# A Helical Minibinder for V-type ATPase Subunit F

The starting design was a 91-residue minibinder whose three helices lay against subunit F of the V-type H+-transporting ATPase (ATPVF, ntpF) from Nitrososphaerota.

Target sequence: MKILALGTRAFVSGFMLSGVNGVEVSNSSDALKQIQSLVTDKEIGLILISSDMAEPIYDEITDIRSQHPVPLIYQIPTPGSKTEEVDYRELIKKVLKM

Starting design: SEKIEELLEELEELFNEIQEQLEELYKKYEEAEEKGDEKEAEKYFKRYIKLALQLAKILMTMHSYEINGKEGDIEKVLEPLIKLGKKVINN

This is the structural model for those sequences.
């Protein structure tokens, strides 16, 4: 399974220099469209998105997560955005199917 | 089981610490960018990306395990994940 980085050029280029595929988006609306397409790709196990990109579309991402347990959509913290409160206990249980 | 609960709590704490470190590294990157200190900004951005990739590796490793609700299998999965998370924090 693959990891995909989704965000601005700065965010994505950092990951691509380390060998992780990325998709550059200019705003949260385009990010949502990409996520909706990417969750049907069975080769992708993890989508990394910056928290500032994810914040405006949090409700939409939450709906997608409920319908698509794979890929995981993980918000990487960035300053200036409200950090998602992650219940890591529930995340661990969900991924490990406990 | 009290053992599984302890392992879950330990792994949860490691994830929270990694998240806090990511936030701090990005903050330091932004501060360096605002000062125009390109060398310092590159240093923190590289460390931020490295830590984010180490976290992604832990998350993908969790995907590679299958647990059929067996208590012994849960311990065998949680202990290696905790060991991996400790290496990430101590790098």
């Amino acid at each position: 399974m693959k990891i995909l980085a989704l965000g601005t050029r700065a965010f994505v280029s950092g990951f691509m220099l380390s060998g992780v595929n990325g998709v550059e988006v200019s705003n949260s609306s385009d990010a949502l469209k990409q996520i909706q397409s990417l969750v049907t790709d069975k080769e992708i196990g993890l989508i990394l998105i910056s928290s500032d990109m994810a914040e405006p579309i949090y409700d939409e991402i939450t709906d997608i997560r409920s319908q698509h347990p794979v890929p995981l959509i993980y918000q990487i913290p960035t300053p200036g955005s409200k950090t998602e409160e992650v219940d890591y206990r529930e995340l661990i249980k969900k991924v490990l199917k406990m | 089981s009290e053992k599984i609960e302890e392992l879950l709590e330990e792994l949860e704490e490691l994830f929270n610490e990694i998240q806090e470190q990511l936030e701090e590294l990005y903050k330091k990157y932004e501060e360096a960018e605002e000062k125009g200190d390109e060398k310092e900004a590159e240093k923190y951005f590289k460390r931020y990306i490295k830590l984010a990739l180490q976290l992604a590796k832990i998350l993908m490793t969790m995907h590679s395990y299958e647990i059929n609700g067996k208590e012994g299998d849960i311990e065998k999965v949680l202990e290696p994940l905790i060991k991996l998370g400790k290496k990430v924090i101590n790098n």

Binder helix 2 ran across a largely hydrophobic surface, from the helix bearing target G14 and F15 to the strands bearing target I3, L46, L48, L72 and Y74. Helix 1 followed the target loop from P77 to P79 and met the target's C-terminal helix at Y88, R89 and I92. Helix 3 reached target L96 and M98. Below, residues belong to the binder unless identified as the target's.

All structures and binding outcomes here were predicted by computer, not measured. Each variant was compared with its parent, the best design up to that point.

## The central helix and its flanks

The first substitution, M60L, replaced a helix 2 methionine that rested against target M1, I3, G45 and L46. In short, the prediction for M60L was no real change in binding. Leucine kept these contacts except the one with target L46, suggesting that a shorter hydrophobic side chain covered the patch adequately. The parent retained methionine.

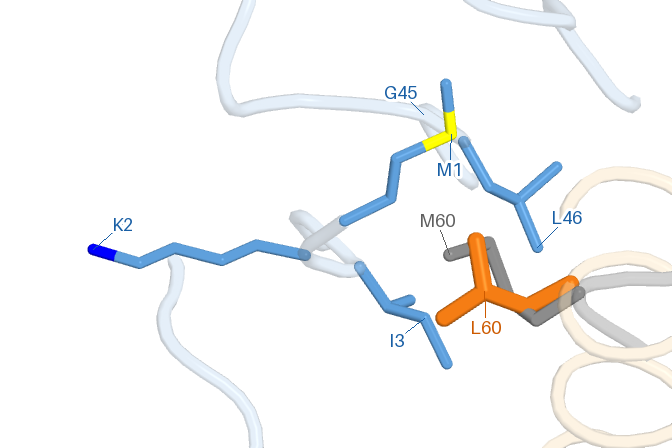
M60L near target M1, I3, G45 and L46, with the old side chain in gray, the new one in orange and target residues in blue. Only one of the repeated predictions is pictured each time, with dashes for its possible hydrogen bonds; only those that persist from model to model count as bonds in the text.

L84M altered a helix 3 leucine that had no consistent contact with the target. The modeled complex suggested that this substitution left binding about where it was. Methionine also stayed out of the interface, and the loss of a contact between I67 and target L96 apparently mattered little. The variant was set aside.

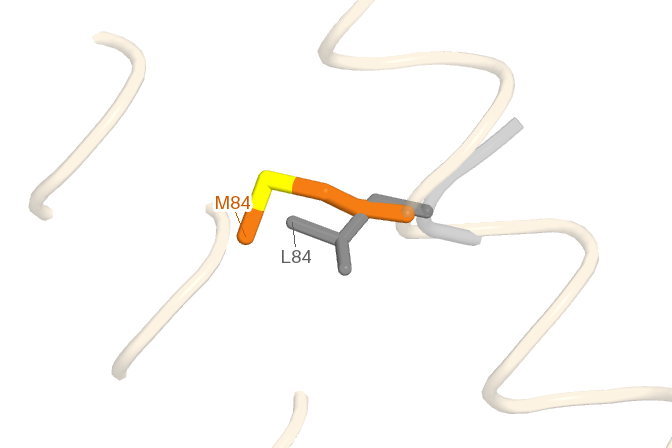
L84M on helix 3, with no target residue near enough to be drawn.

I49M exchanged the helix 2 isoleucine lying over target G14 and F15 for a more flexible residue. With this substitution in place, predicted binding stayed put, and the parent was kept. Methionine reached the same partners, so the branched shape of isoleucine did not seem essential.

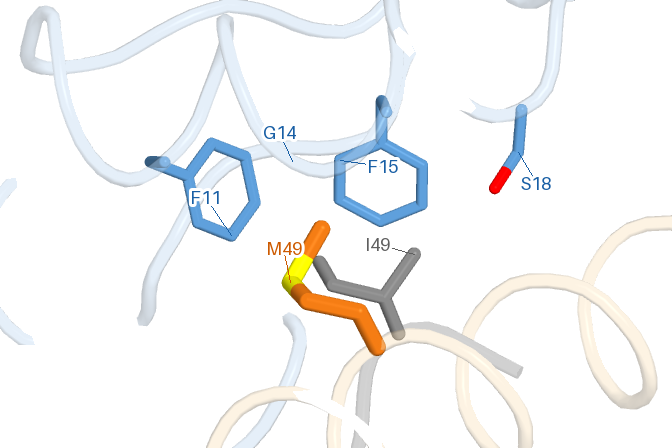
I49M beside target F11, G14, F15 and S18.

E5R and F15N were made together on helix 1. E5 had formed a salt bridge with target R89, while the binder's F15 had nestled against target Y88 and I92. Put briefly, the pair was predicted to bind far worse, and it was rejected. The variant could not be placed reliably on the target, leaving its contacts unknown. Arginine could have repelled target R89, and asparagine could have left a hydrophobic patch uncovered, but the two effects were not separated.

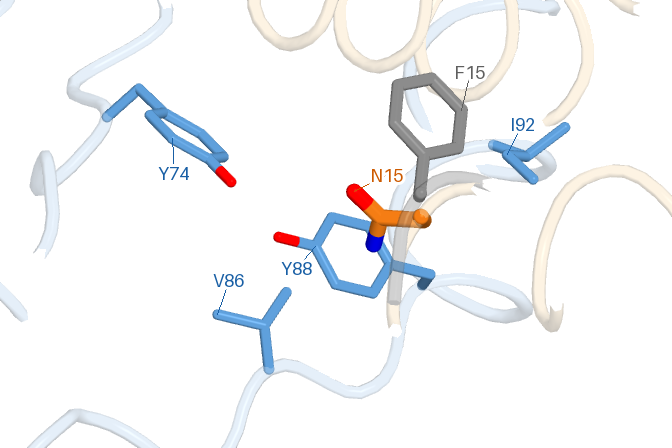
F15N, with the variant overlaid on the parent's pose, near target Y74, V86, Y88 and I92.

I49T put a smaller, more polar residue in place of the isoleucine touching target G14 and F15. The model indicated essentially unchanged binding, so isoleucine stayed. Threonine still met target G14 but no longer reached target F15. Together with the methionine result, this suggested a fairly tolerant position.

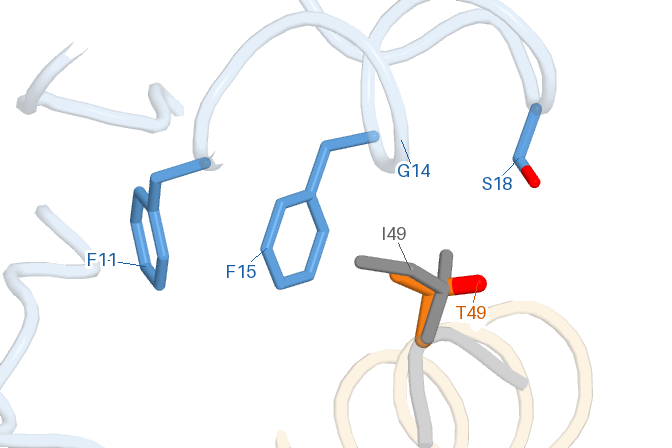
I49T beside target F11, G14, F15 and S18.

## The target's tyrosines and strands

Q19N shortened a helix 1 side chain that touched target P77 and Y88 and hydrogen-bonded to the latter. When this substitution was made, predicted binding went up. Asparagine preserved those interactions and added a hydrogen bond to target Y74, although M62 lost contact with target L96. Removing one methylene group probably positioned the amide to engage both tyrosines. Q19N was carried forward in the new parent.

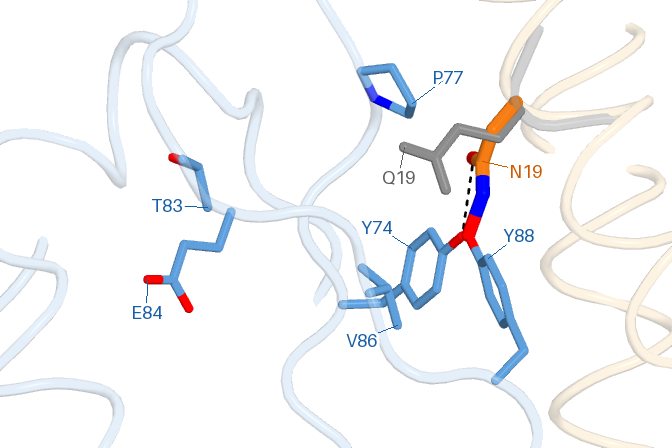
Q19N among target Y74, P77, V86 and Y88.

A56N enlarged a helix 2 alanine that had faced target L48 in the starting design. The computed verdict on A56N was far worse binding, and it was discarded. No dependable bound arrangement emerged. A plausible explanation was that the hydrophobic strand surface offered neither room for a larger side chain nor hydrogen-bonding partners for a buried amide.

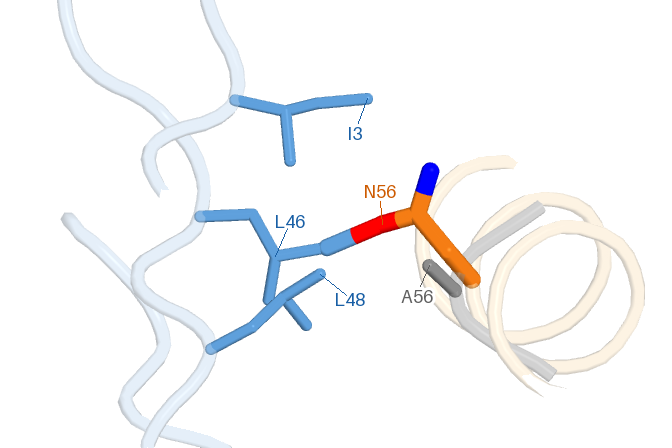
A56N facing target I3, L46 and L48.

## Around target L96

L78V trimmed a helix 3 leucine that only grazed target I92 and L96. The modeled complex pointed to looser binding than the parent's, so leucine was retained. Valine brushed only target L96, which lost its contact with V77 and regained one with M62. The shorter, beta-branched residue may have disturbed the way helix 3 sat, which would explain a cost at so peripheral a position.

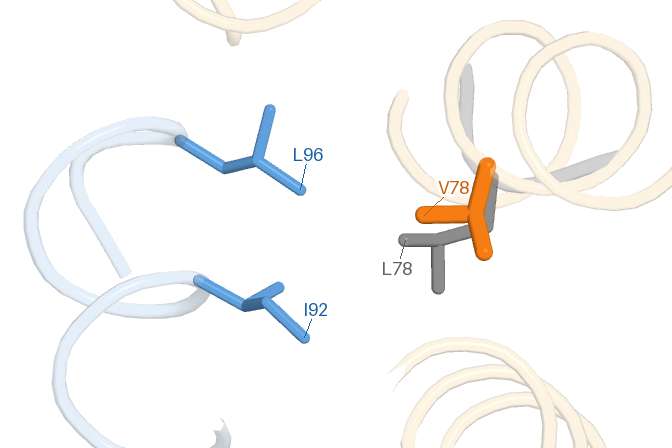
L78V near target I92 and L96.

V77W introduced a large ring system where valine had leaned on target L96. With tryptophan there, expected binding went down, and the variant was dropped. W77 found no lasting partner on the target. Elsewhere, E12, Y65 and E66 gained contacts with target R89, L96 and V95, respectively, while A52 left target I76 and I67 left target L96. Tryptophan was probably too bulky to occupy the valine's place.

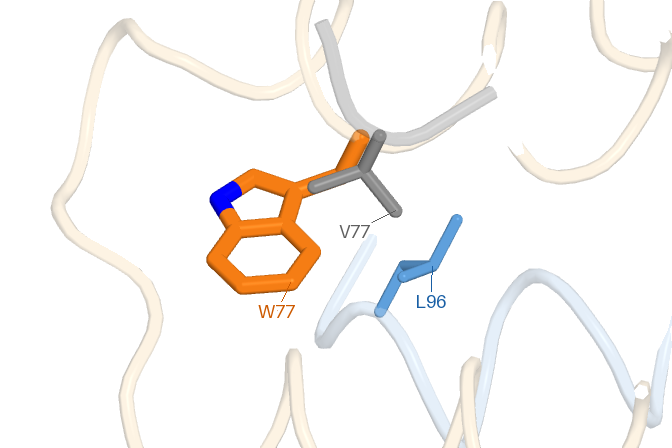
V77W beside target L96.

L14Y and Y65F came as a pair. L14 on helix 1 had no regular target contact, and Y65 on helix 2 only skimmed target L96. The prediction, in brief, was better binding, and both substitutions entered the parent. Y14 remained off the interface, whereas F65 settled against target L96. Among other shifts, L8 traded target M98 for I92, and E12 moved away from the like-charged target D87. Removing the hydroxyl may have suited the ring at position 65 to its nonpolar neighbor, but neither substitution was tested alone.

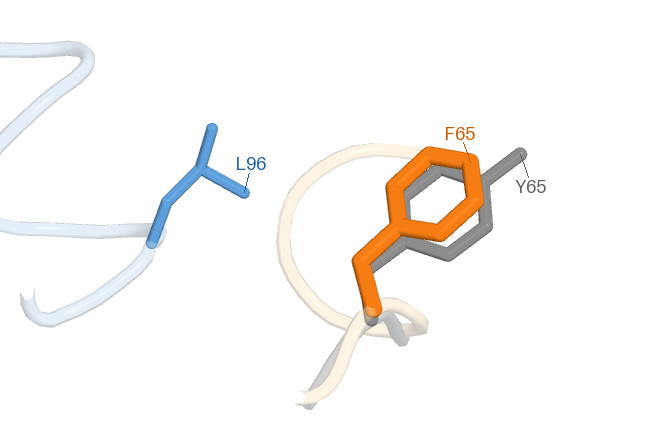
Y65F beside target L96.

## The strands and the proline-containing loop

H63V replaced a helix 2 histidine that, in this parent, touched target M1 and V95 and hydrogen-bonded to the backbone of target G45. The modeled complex suggested that the substitution tightened binding. Valine lay instead against target V70 and L72, and along helix 1, L8 gained target R89 and K93 while E12 and N16 lost target Y88. A compact hydrophobic fit was apparently worth more here than the hydrogen bond. This variant became the parent.

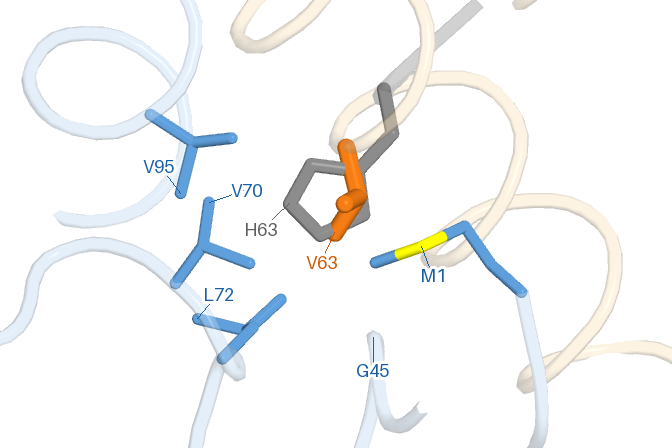
H63V among target M1, G45, V70, L72 and V95.

N19E and E23A were combined on helix 1. N19 had hydrogen-bonded to target Y74 and Y88, while E23 lay at the fringe of target P77 and P79. With both changes made, predicted binding fell, and neither was kept. E19 held on to target P77 and Y88 but lost the bond to target Y74, and A23 remained marginal. Glutamate, as long as the original glutamine, may have been too long to bridge the tyrosines, although E23A could also have contributed.

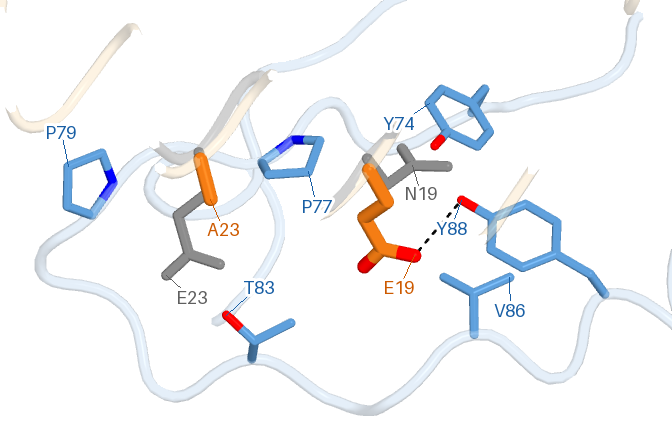
N19E and E23A near target Y74, P77, P79 and Y88.

## The rim of the interface

L8F and F45S altered widely separated sites. L8 had contacted target R89, I92, K93 and M98, and F45 had covered target A10 and G14. In sum, the pair was expected to bind far worse, and the parent stood. F8 kept the leucine's partners, but S45 made no sustained contact, and the binder's F15 separated from target I92. Small residues such as alanine and glycine leave a shallow surface that a ring covers well, so losing F45 was a plausible cause, though crowding by F8 could not be excluded.

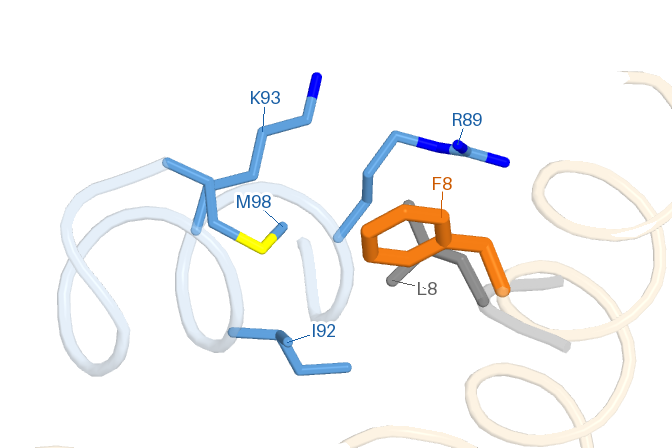
L8F among target R89, I92, K93 and M98.

E23K reversed the charge of the glutamate lying loosely beside target P77 and P79. The model indicated weaker binding, and the substitution was not adopted. Lysine contacted target P77 and formed a salt bridge with target E85, yet N19 lost its hydrogen bond to target Y74 and E12 no longer rested against target R89. The new ion pair may have drawn helix 1 away from more valuable interactions.

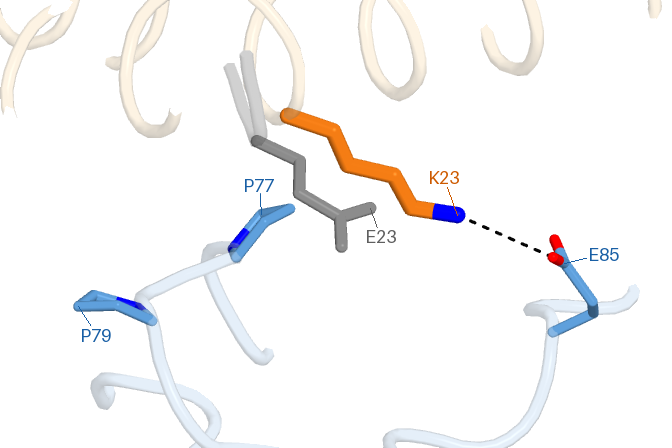
E23K near target P77, P79 and E85.

L22K and I49L changed a leucine that sat against target P77 and the isoleucine over target G14 and F15. When both were introduced, computed binding dropped sharply, and the pair was rejected. K22 only brushed target Y74, and L49 kept only target F15. N19 also lost its hold on target Y74 and P77, and F45 left target G14. Since position 49 had tolerated other residues, placing a charge at the hydrophobic position 22 seemed the likelier cause, but this was not isolated.

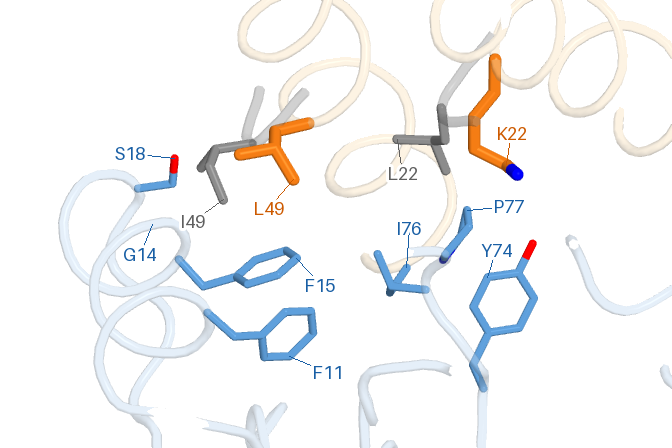
I49L and L22K with target G14, F15, Y74, I76 and P77.

## The target's C-terminus and neighboring strands

E66R reversed the charge of a helix 2 glutamate that formed a salt bridge with target K97. The short answer for E66R was better predicted binding, and it was carried forward. Arginine lay along target P69, V95 and K97 and hydrogen-bonded to the backbone of target K94 and V95. The end of a helix exposes carbonyl oxygens that suit a guanidinium group, and these bonds probably outweighed the nearby positive charge of target K97.

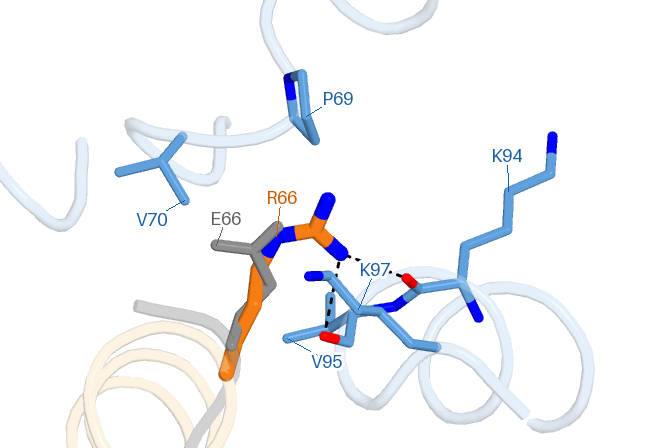
E66R among target P69, V70, K94, V95 and K97.

A56G removed a methyl group that by now made only glancing contact with target I3, L46 and L48. The modeled complex suggested no appreciable change in binding, so alanine remained. Glycine stayed just within reach of target I3 and L46, and M60 gained a contact with target K2. Set beside A56N, this implied that small size mattered more here than the methyl group itself.

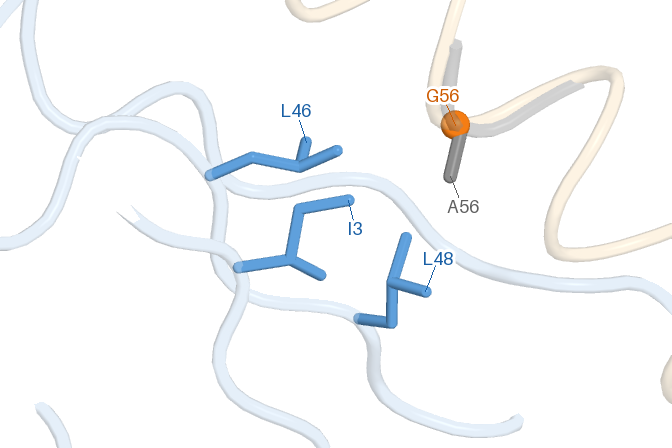
A56G facing target I3, L46 and L48.

## The interface as a whole

The best design carried L14Y, Q19N, H63V, Y65F and E66R. It was predicted to bind far better than the starting design, and its interface was modeled with confidence.

Final design: SEKIEELLEELEEYFNEINEQLEELYKKYEEAEEKGDEKEAEKYFKRYIKLALQLAKILMTMVSFRINGKEGDIEKVLEPLIKLGKKVINN

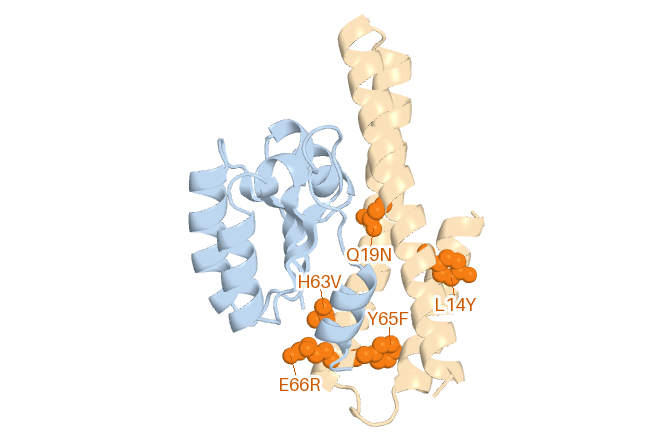
The whole final complex, with the target in pale blue, the binder in pale orange and side chains that differ from the start as orange spheres.

The predictions favored a hydrophobic face on helix 2. F45, I49, A52 and L53 covered the region of target G14 and F15, while L55, L59, M60 and a compact V63 covered the strands. Position 56 called for a small residue, whereas positions 49 and 60 allowed some variation. Around target I92 and L96, the favored design used nonpolar side chains, including L8, F15, M62, F65 and V77.

The preferred polar residues had specific partners: a short amide at position 19 for target Y74 and Y88, and arginine at position 66 for the backbone of target K94 and V95. Glutamates at positions 5 and 12 remained paired with target R89.

The predictions argued against a larger polar residue at position 56, tryptophan at 77, valine at 78 and lysine at 23. Less directly, because the evidence came from paired substitutions, they also argued against polar replacements for the binder's F15, L22 and F45. Overall, they favored keeping the target's hydrophobic surface covered and the hydrogen bond to target Y74 intact.